The target was a WKF domain-containing protein from Delphacidae, possibly a single domain of it.

Target sequence: MKKSKGRKKKSKNNPTNTREDNDDHIKYLEAWKTDKSNWKFEKVKQMRLLTGMFDPKKLPENVFPLFVEYMKNSTGNARKTAVEKATQIIDEMEKWTSLTEEEQEKVTKPDDEKYERARTIIQTLE

Starting minibinder sequence: NPLFSRFSRDDARELIQLIRRLFYLERQGAPKRIINAVRREIRAILRKYGLRYSIFMVKLDKPLSQ

In silico complex, binder last:
């Protein structure tokens, strides 16, 4: 007879180890799409997605459409946060676009890739 | 178009005309002063309805398979 109640060995699931070089937030998103019966909402991973949604190093181009689909099926504060952050980027680009040519030479244009992501978020989620 | 459904008939007509003028001026490379004057007129109408210019124009410019 064996005791099956031994102490559970800890895995690499340390929440304080949120290194930017792991893909747990991407796997969370992929499971939402392809493994729904085993998928659970995880606030920390959703917040990580929201924090990095405009950064291709944190949320690759091939994954960004899945993130938008995920947010389209969400409600409440996370969707609002995505829309608010996208709005800030769009407003920055509008401000830059309205500058004179002389002023534009002195101010860095907002990142085109971040702007295109912000446009997609507004056009889809708002 | 649902974007225009909340405007009065007169404001919607004026807004549509201003937006067409804006797109024309931008395609022609008109001076920024002139383009910005048209943007201000558009903003004035949108402000009456609590709408942000930047967001409204992004929604308007949505690629609709056009």
């Amino acid at each position: 007879m064996k005791k099956s109640k031994g102490r559970k060995k800890k895995s690499k699931n340390n929440p304080t180890n949120t290194r930017e070089d792991n893909d747990d937030h991407i796997k969370y998103l992929e499971a939402w799409k392809t493994d729904k019966s085993n998928w659970k909402f995880e606030k920390v991973k959703q917040m990580r997605l929201l924090t990095g949604m405009f950064d291709p190093k944190k949320l690759p181009e091939n994954v960004f459409p899945l993130f938008v689909e995920y947010m389209k099926n969400s409600t409440g504060n996370a969707r609002k946060t995505a829309v608010e952050k996208a709005t800030q980027i769009i407003d920055e680009m509008e401000k830059w676009t309205s500058l004179t040519e002389e002023e534009q030479e002195k101010v860095t244009k907002p990142d085109d890739e971040k702007y295109e992501r912000a446009r997609t978020i507004i056009q889809t989620l708002e | 178009n649902p974007l225009f459904s909340r405007f009065s008939r007169d404001d919607a007509r004026e807004l549509i005309q201003l937006i067409r003028r804006l797109f024309y001026l931008e395609r022609q490379g008109a001076p920024k002063r002139i383009i910005n004057a048209v943007r201000r007129e558009i903003r004035a109408i949108l402000r009456k309805y609590g709408l942000r210019y930047s967001i409204f124009m992004v929604k308007l410019d949505k690629p609709l398979s056009q």

All structures and binding outcomes described here were predicted by computation, and none was measured in an assay.

The first mutant, I55L, was predicted to bind more weakly than the starting design, which remained the incumbent. In helix 4 of the binder, isoleucine and leucine both lay against the target's T87, I90 and I122. The contacts therefore did not explain the loss, though the beta-branched shape of isoleucine may have fitted this patch better.

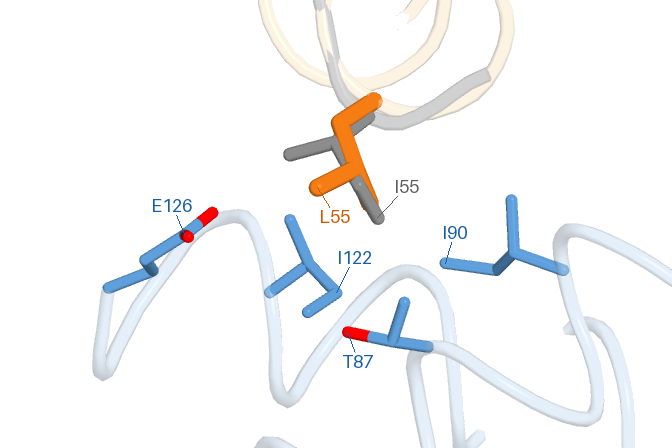
I55L beside target residues T87, I90, I122 and E126, with the old side chain in gray, the new one in orange and the target's residues in blue. In every panel, a dashed line is a polar contact in that particular model; only those that persist from model to model count as bonds in the text.

Y53H/S54G was predicted to bind more tightly and became the incumbent. In helix 4, histidine kept the tyrosine's contact with the target's E94 and added a hydrogen bond to it. Glycine gave up the serine's hydrogen bond to target D91 and only grazed I90 and E94, while binder K59 gained a salt bridge with target E126. Neither substitution could be credited alone.

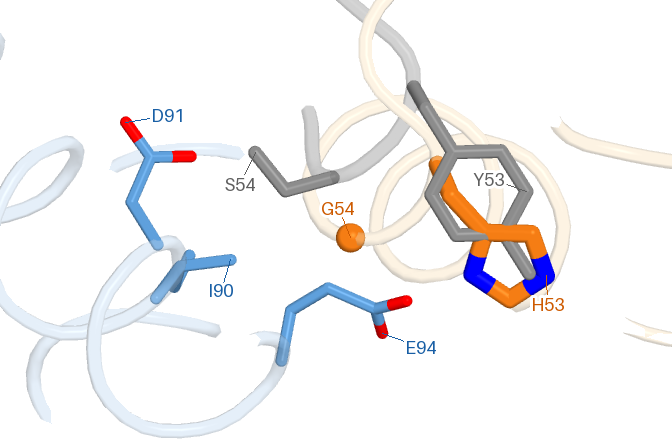
Y53H/S54G with the target's I90, D91 and E94.

R43K tightened predicted binding again and was carried forward. Like the arginine, this helix 3 lysine formed a salt bridge with the target's E94, but it also rested against that residue and hydrogen-bonded to S98. The shorter side chain probably placed its positive charge more comfortably between them.

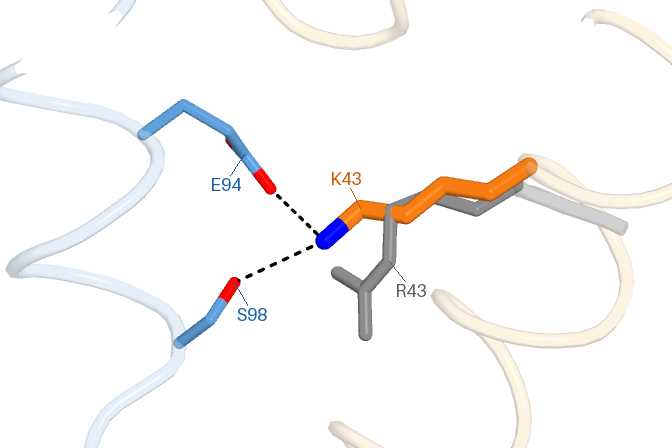
R43K near target residues E94 and S98.

R39N/H53A left predicted binding about the same, and the incumbent stayed. In helix 3, asparagine lost the arginine's hydrogen bond to the backbone of target T97, and alanine at 53 kept only a glancing contact with target E94. Binder K32 came to lie against target T100, while binder N36 no longer packed against S98. Neither replaced side chain appeared essential.

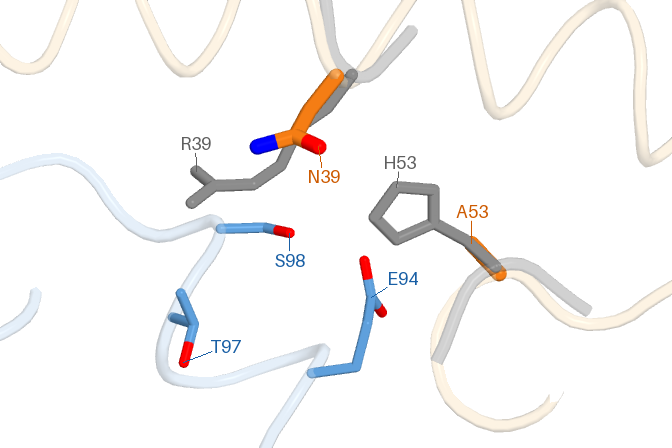
R39N/H53A with E94, T97 and S98 of the target.

With V58Q, the binder was predicted to bind far more weakly. The helix 4 valine had nestled among the target's I90, R119, I122 and Q123, with its backbone hydrogen-bonded to Q123. The mutant could not be placed reliably on the target, so its contacts were unknown. A longer, polar side chain plausibly suited this largely hydrocarbon site poorly.

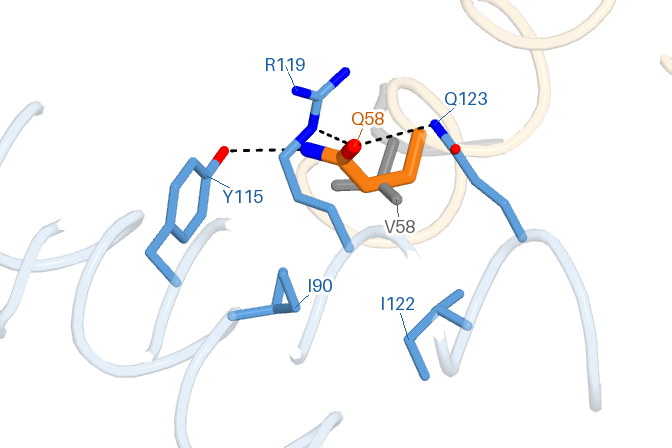
V58Q among target residues I90, Y115, R119, I122 and Q123.

K62L took over as the incumbent, with tighter predicted binding. In the loop after helix 4, the lysine had touched the target's Q123 and hydrogen-bonded to its backbone, whereas the leucine used its own backbone to bond to target R119. Binder K32 gained a hydrogen bond to the backbone of target L99, binder D61 bonded to Q123, and binder R39 settled against T97, although H53 lost its bond to target E94. The benefit may have come from small adjustments across the interface more than from the leucine side chain itself.

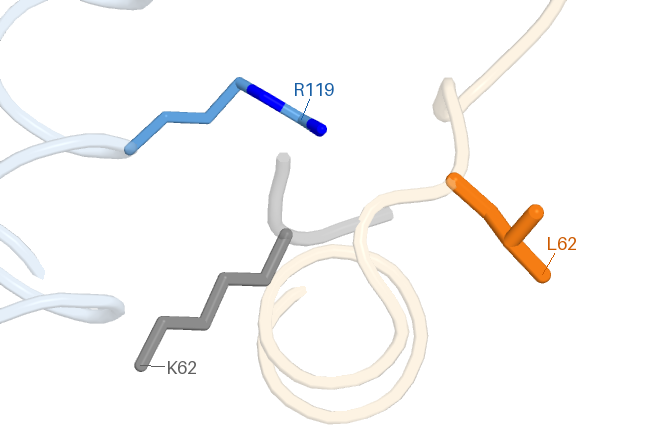
K62L and target R119, with the old binder laid onto the new pose.

K32P was predicted to bind more weakly and was dropped. The helix 3 lysine had donated hydrogen bonds to the backbone of the target's T97 and L99. Proline, which has no such donor, leaned on T100 instead, and packing against target S98 passed from binder N36 to R39. The lost hydrogen bonds were a likely cause, though proline's rigid backbone may also have mattered.

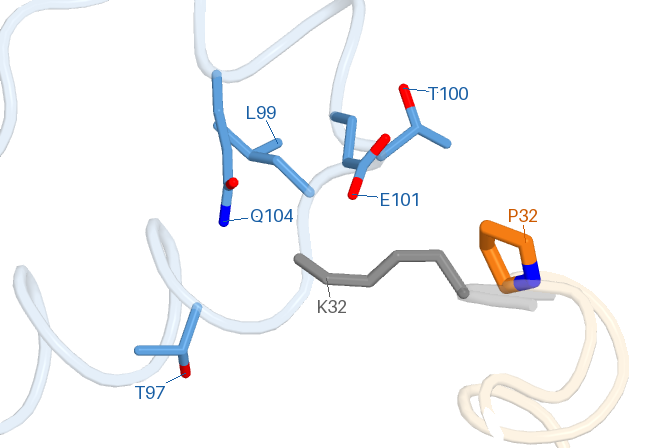
K32P alongside the target's T97, L99, T100, E101 and Q104.

Predicted binding was much weaker for K43W. Tryptophan hydrogen-bonded to the target's E94 and lay against S98, but the lysine's salt bridge to E94 and hydrogen bond to S98 were gone. Binder H53 regained its bond to E94, and binder K32 lost its bond to target L99. Taken with R43K, this suggested that the site favored a slim, positive side chain over a bulky, neutral one.

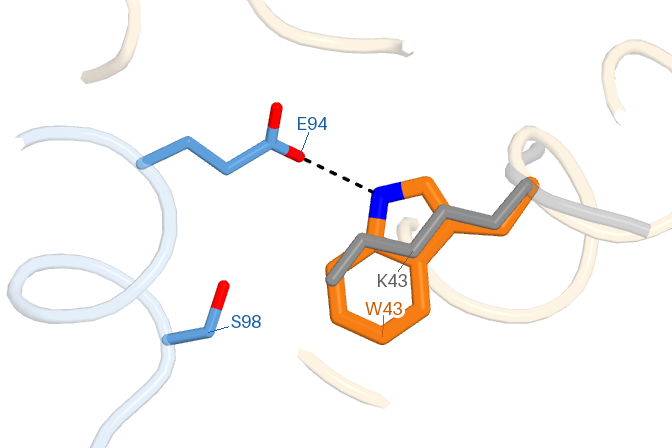
K43W next to target residues E94 and S98.

R39Q/H53F was predicted to bind about as tightly as the incumbent and was not adopted. Glutamine gave up the arginine's hold on target T97 and only brushed S98, while phenylalanine rested on target E94 as histidine had. The backbone of binder Q66 gained a hydrogen bond to target Q104, and binder N36 lost its packing against S98. Again, these positions tolerated a pair of neutral replacements.

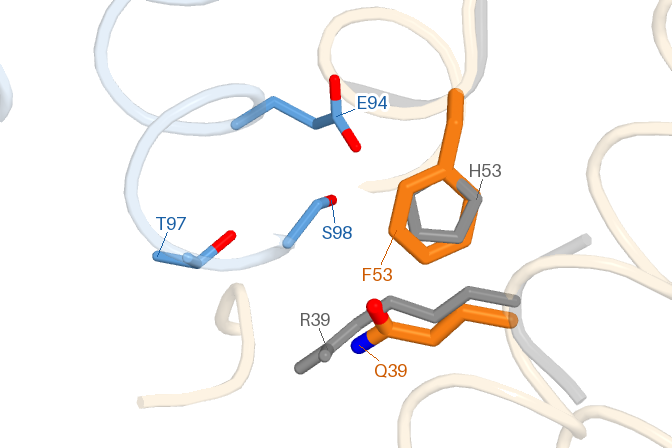
R39Q/H53F with target residues E94, T97 and S98.

The mutant H53Y/L64A was predicted to bind far more weakly. Tyrosine preserved the contact with the target's E94. In the binder's C-terminal loop, however, L64 had been lying across target M93, E94 and Y115, and alanine made no lasting contact there. Binder R39 also stopped packing against target T97. Loss of the leucine's hydrophobic surface seemed the likelier cause, although the substitutions were not separated.

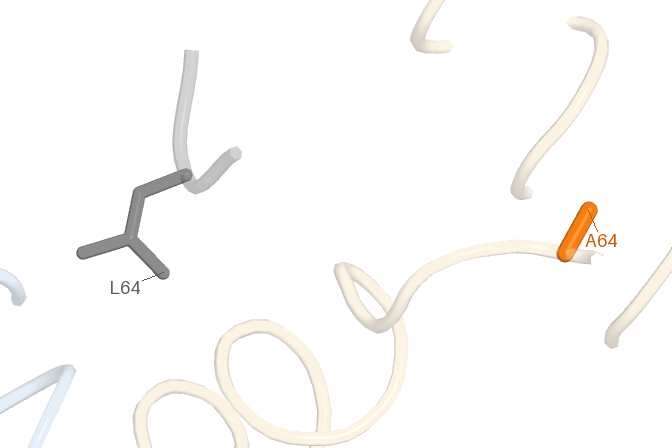
L64A, with the old binder laid onto the new pose and no target residue close enough to be drawn.

R52Y/V58D also weakened predicted binding greatly. It removed the loop arginine that had formed a salt bridge with the target's D91, and it put a carboxylate where valine had met target I90 and I122. No dependable model of the complex emerged. Either the lost charge pair or the cost of burying an acid could have been responsible.

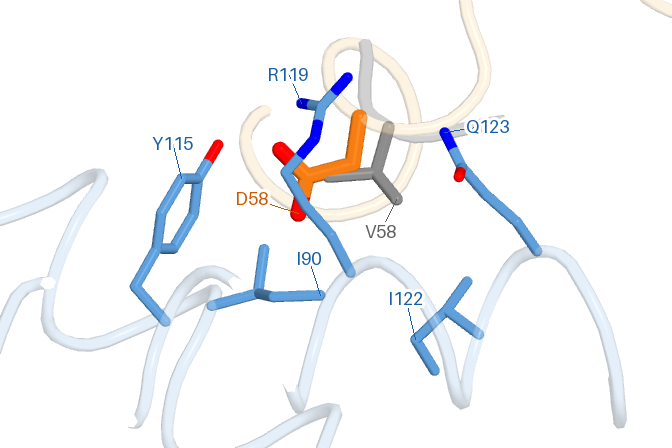
V58D with target I90, Y115, R119, I122 and Q123, the mutant laid onto the earlier design's pose.

For V58Y/D61R, the prediction was again much weaker binding, and the binder's position was uncertain. Its loop residue D61 had formed a salt bridge with the target's R119 and a hydrogen bond with Q123. Arginine there would be expected to repel R119, and tyrosine may have been too large for the valine's site, but their shares of the loss were unknown.

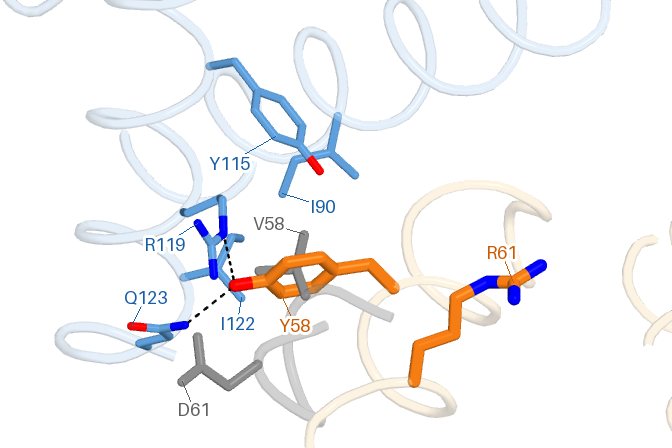
V58Y/D61R with the target's I90, Y115, R119, I122 and Q123.

V58E, on its own, was predicted to bind far more weakly. It yielded no trustworthy arrangement from which to read contacts. Although the target's R119 bordered the site, an acid apparently could not make up for the valine's compact, nonpolar fit against target I90 and I122.

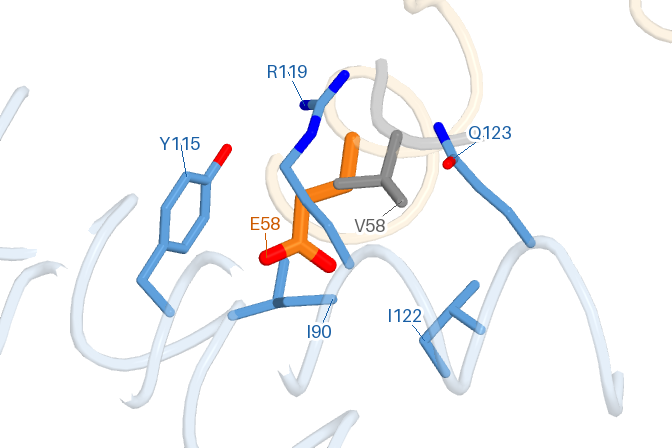
V58E laid onto the earlier design's pose, beside target I90, Y115, R119, I122 and Q123.

R39K/K59L was predicted to bind more tightly, and both substitutions entered the incumbent. Where arginine at 39 had engaged only the target's T97, lysine formed a salt bridge with E94 and hydrogen bonds with T97 and S98. In helix 4, leucine at 59 stayed against target I122 and E126 while giving up the salt bridge to E126. Binder S65 also came into contact with T97. The new polar network at 39 was a plausible source of the gain, but no mutant isolated it.

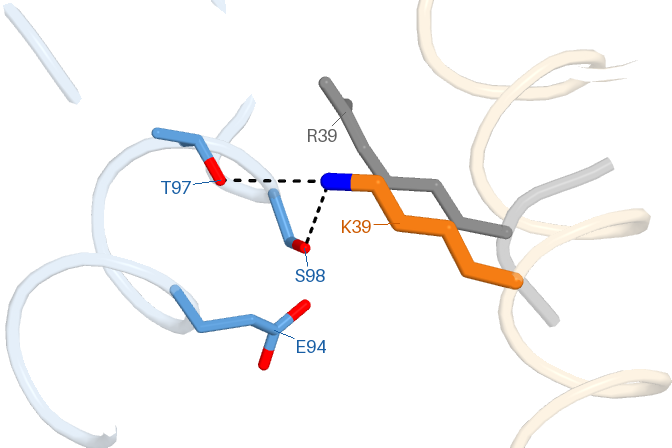
R39K with the target's E94, T97 and S98.

H53K led to much weaker predicted binding. Histidine had rested on the target's E94, whereas lysine scarcely reached D91, and the binder shifted on the target. New contacts joined binder R52, G54 and F56 to target T87, D91 and E94, respectively, but binder I55 came away from T87 and I90, and V58 lost its packing against Q123. Since alanine and phenylalanine had been tolerated at 53 in paired mutants, the harm probably came from introducing a long, charged side chain more than from removing histidine.

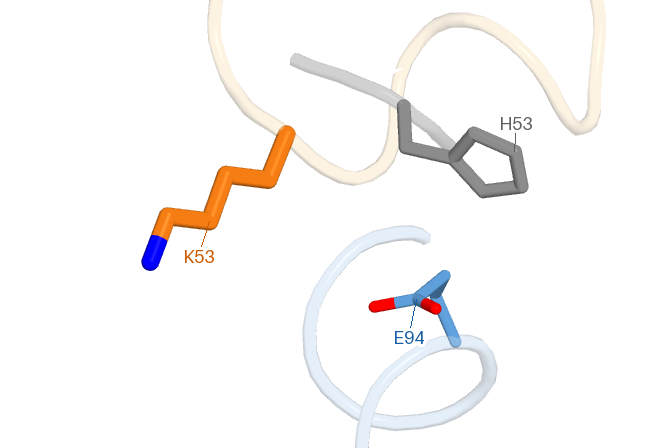
H53K and target residue E94.

L64K was predicted to bind more weakly than the incumbent. Lysine did not maintain the leucine's contacts with the target's M93, E94 and Y115. Hydrogen bonds from binder L62 to target R119 and from binder K32 to target L99 disappeared, and binder D61 now bonded to Q123 through its backbone in place of its side chain. This supported the idea that position 64 needed a hydrophobic group, even with an acid nearby.

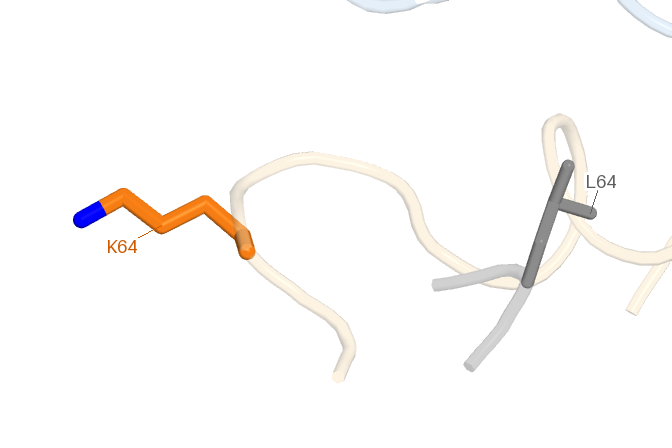
L64K, with the old binder laid onto the new pose and no target residue near enough to show.

A large drop in predicted binding followed V58W, for which no reliable complex was obtained. Tryptophan is hydrophobic but much bigger than the valine that had sat among the target's I90, R119, I122 and Q123. Together with the other replacements at 58, it suggested a site restricted in size as well as polarity.

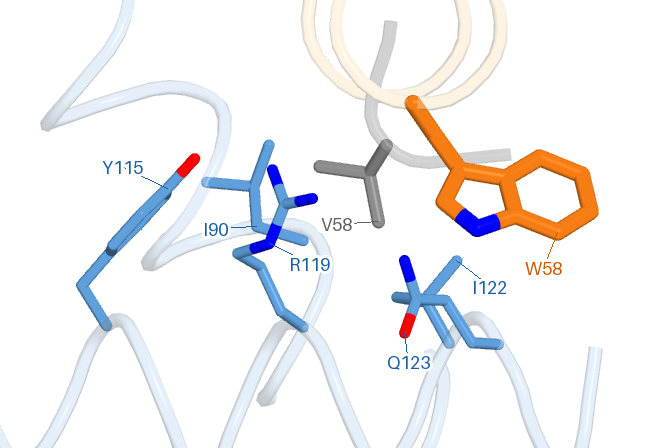
V58W with target I90, Y115, R119, I122 and Q123, the mutant laid onto the earlier design's pose.

N36G/R52E was predicted to bind far more weakly, and its placement was unresolved. The asparagine had lain against the target's S98 and hydrogen-bonded to its backbone. Glycine removed that side chain and may have loosened helix 3, while glutamate at 52 replaced the salt-bridge partner of target D91 with a like charge. Either change could have accounted for the loss.

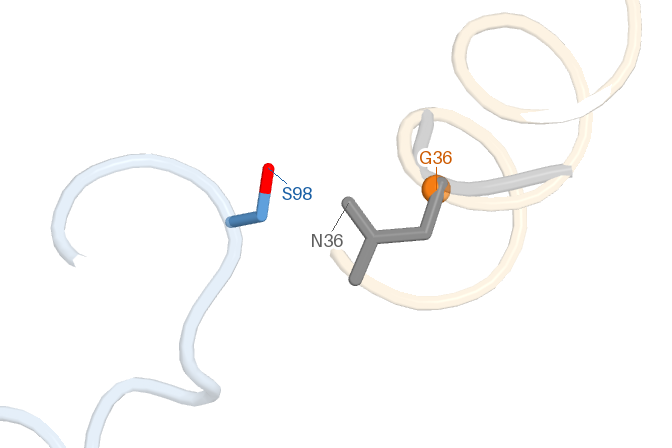
N36G and target S98, with the mutant laid onto the earlier design's pose.

D61Y/L64I was likewise predicted to bind much more weakly. Tyrosine only skimmed the target's R119 and Q123, losing the aspartate's salt bridge and hydrogen bond, and isoleucine found no steady contact where leucine had met target M93, E94 and Y115. Binder K32 touched target E101 but lost its bond to L99, and binder S65 left T97. Shape may have mattered at 64, although the lost charge at 61 could also have explained the result.

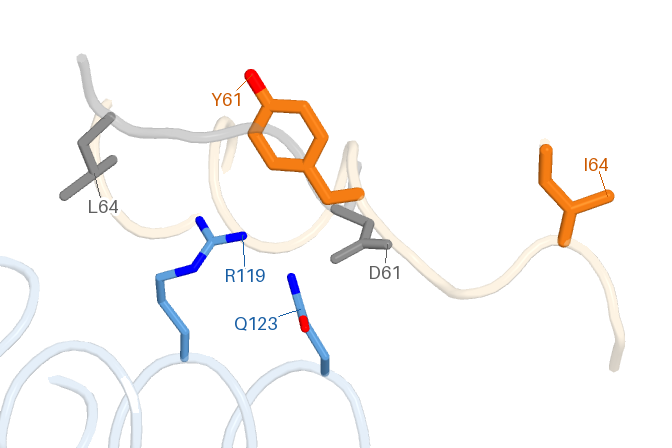
D61Y/L64I with target R119 and Q123, the old binder laid onto the new pose.

The best design overall carried R39K/R43K/Y53H/S54G/K59L/K62L. It was predicted to bind far more tightly than the starting design, and its interface was modelled with confidence.

Final sequence: NPLFSRFSRDDARELIQLIRRLFYLERQGAPKRIINAVKREIKAILRKYGLRHGIFMVLLDLPLSQ

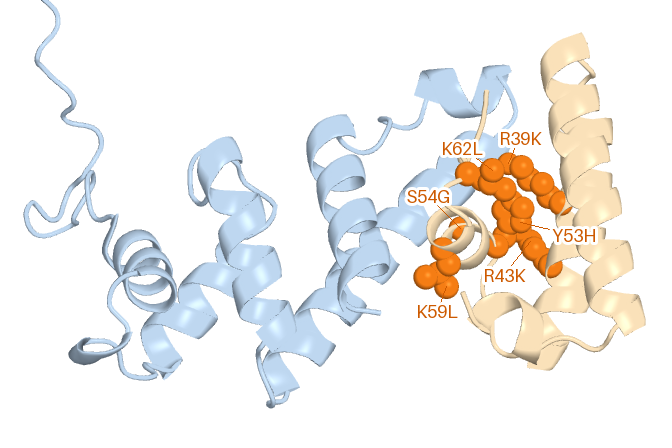
The whole final complex, with the target in pale blue, the binder in pale orange and the side chains that differ from the start as orange spheres.

The predictions favored a binder with a closely fitted nonpolar center. Valine at 58 sat among the target's I90, R119, I122 and Q123, and every mutant with a polar, acidic or aromatic residue there fared far worse. Isoleucine was preferred to leucine at 55, against target T87, I90 and I122. At 64, leucine was the only residue tried that held onto target M93, E94 and Y115.

Around that center, the favored design matched the target's charges, with binder K39 and K43 facing E94, R52 facing D91, and D61 facing R119. Binder K32 and N36 donated hydrogen bonds to the target backbone from T97 to L99. Single substitutions supported the lysines at 32 and 43, whereas the evidence for N36, K39, R52 and D61 came from paired changes. Leucine was favored over lysine at 62, where the contact ran through the binder's backbone, and H53, G54 and L59 were each gained as part of a pair.

The changes to avoid, by these predictions, were bulk or polarity at 58, tryptophan at 43, proline at 32 and lysine at 53 or 64, and probably also the loss or reversal of charge at 52 and 61. Positive charge near the target's E94 was favored when it came from helix 3, while positions 53 and 64, which touched the same acid, did better with histidine and leucine than with lysine.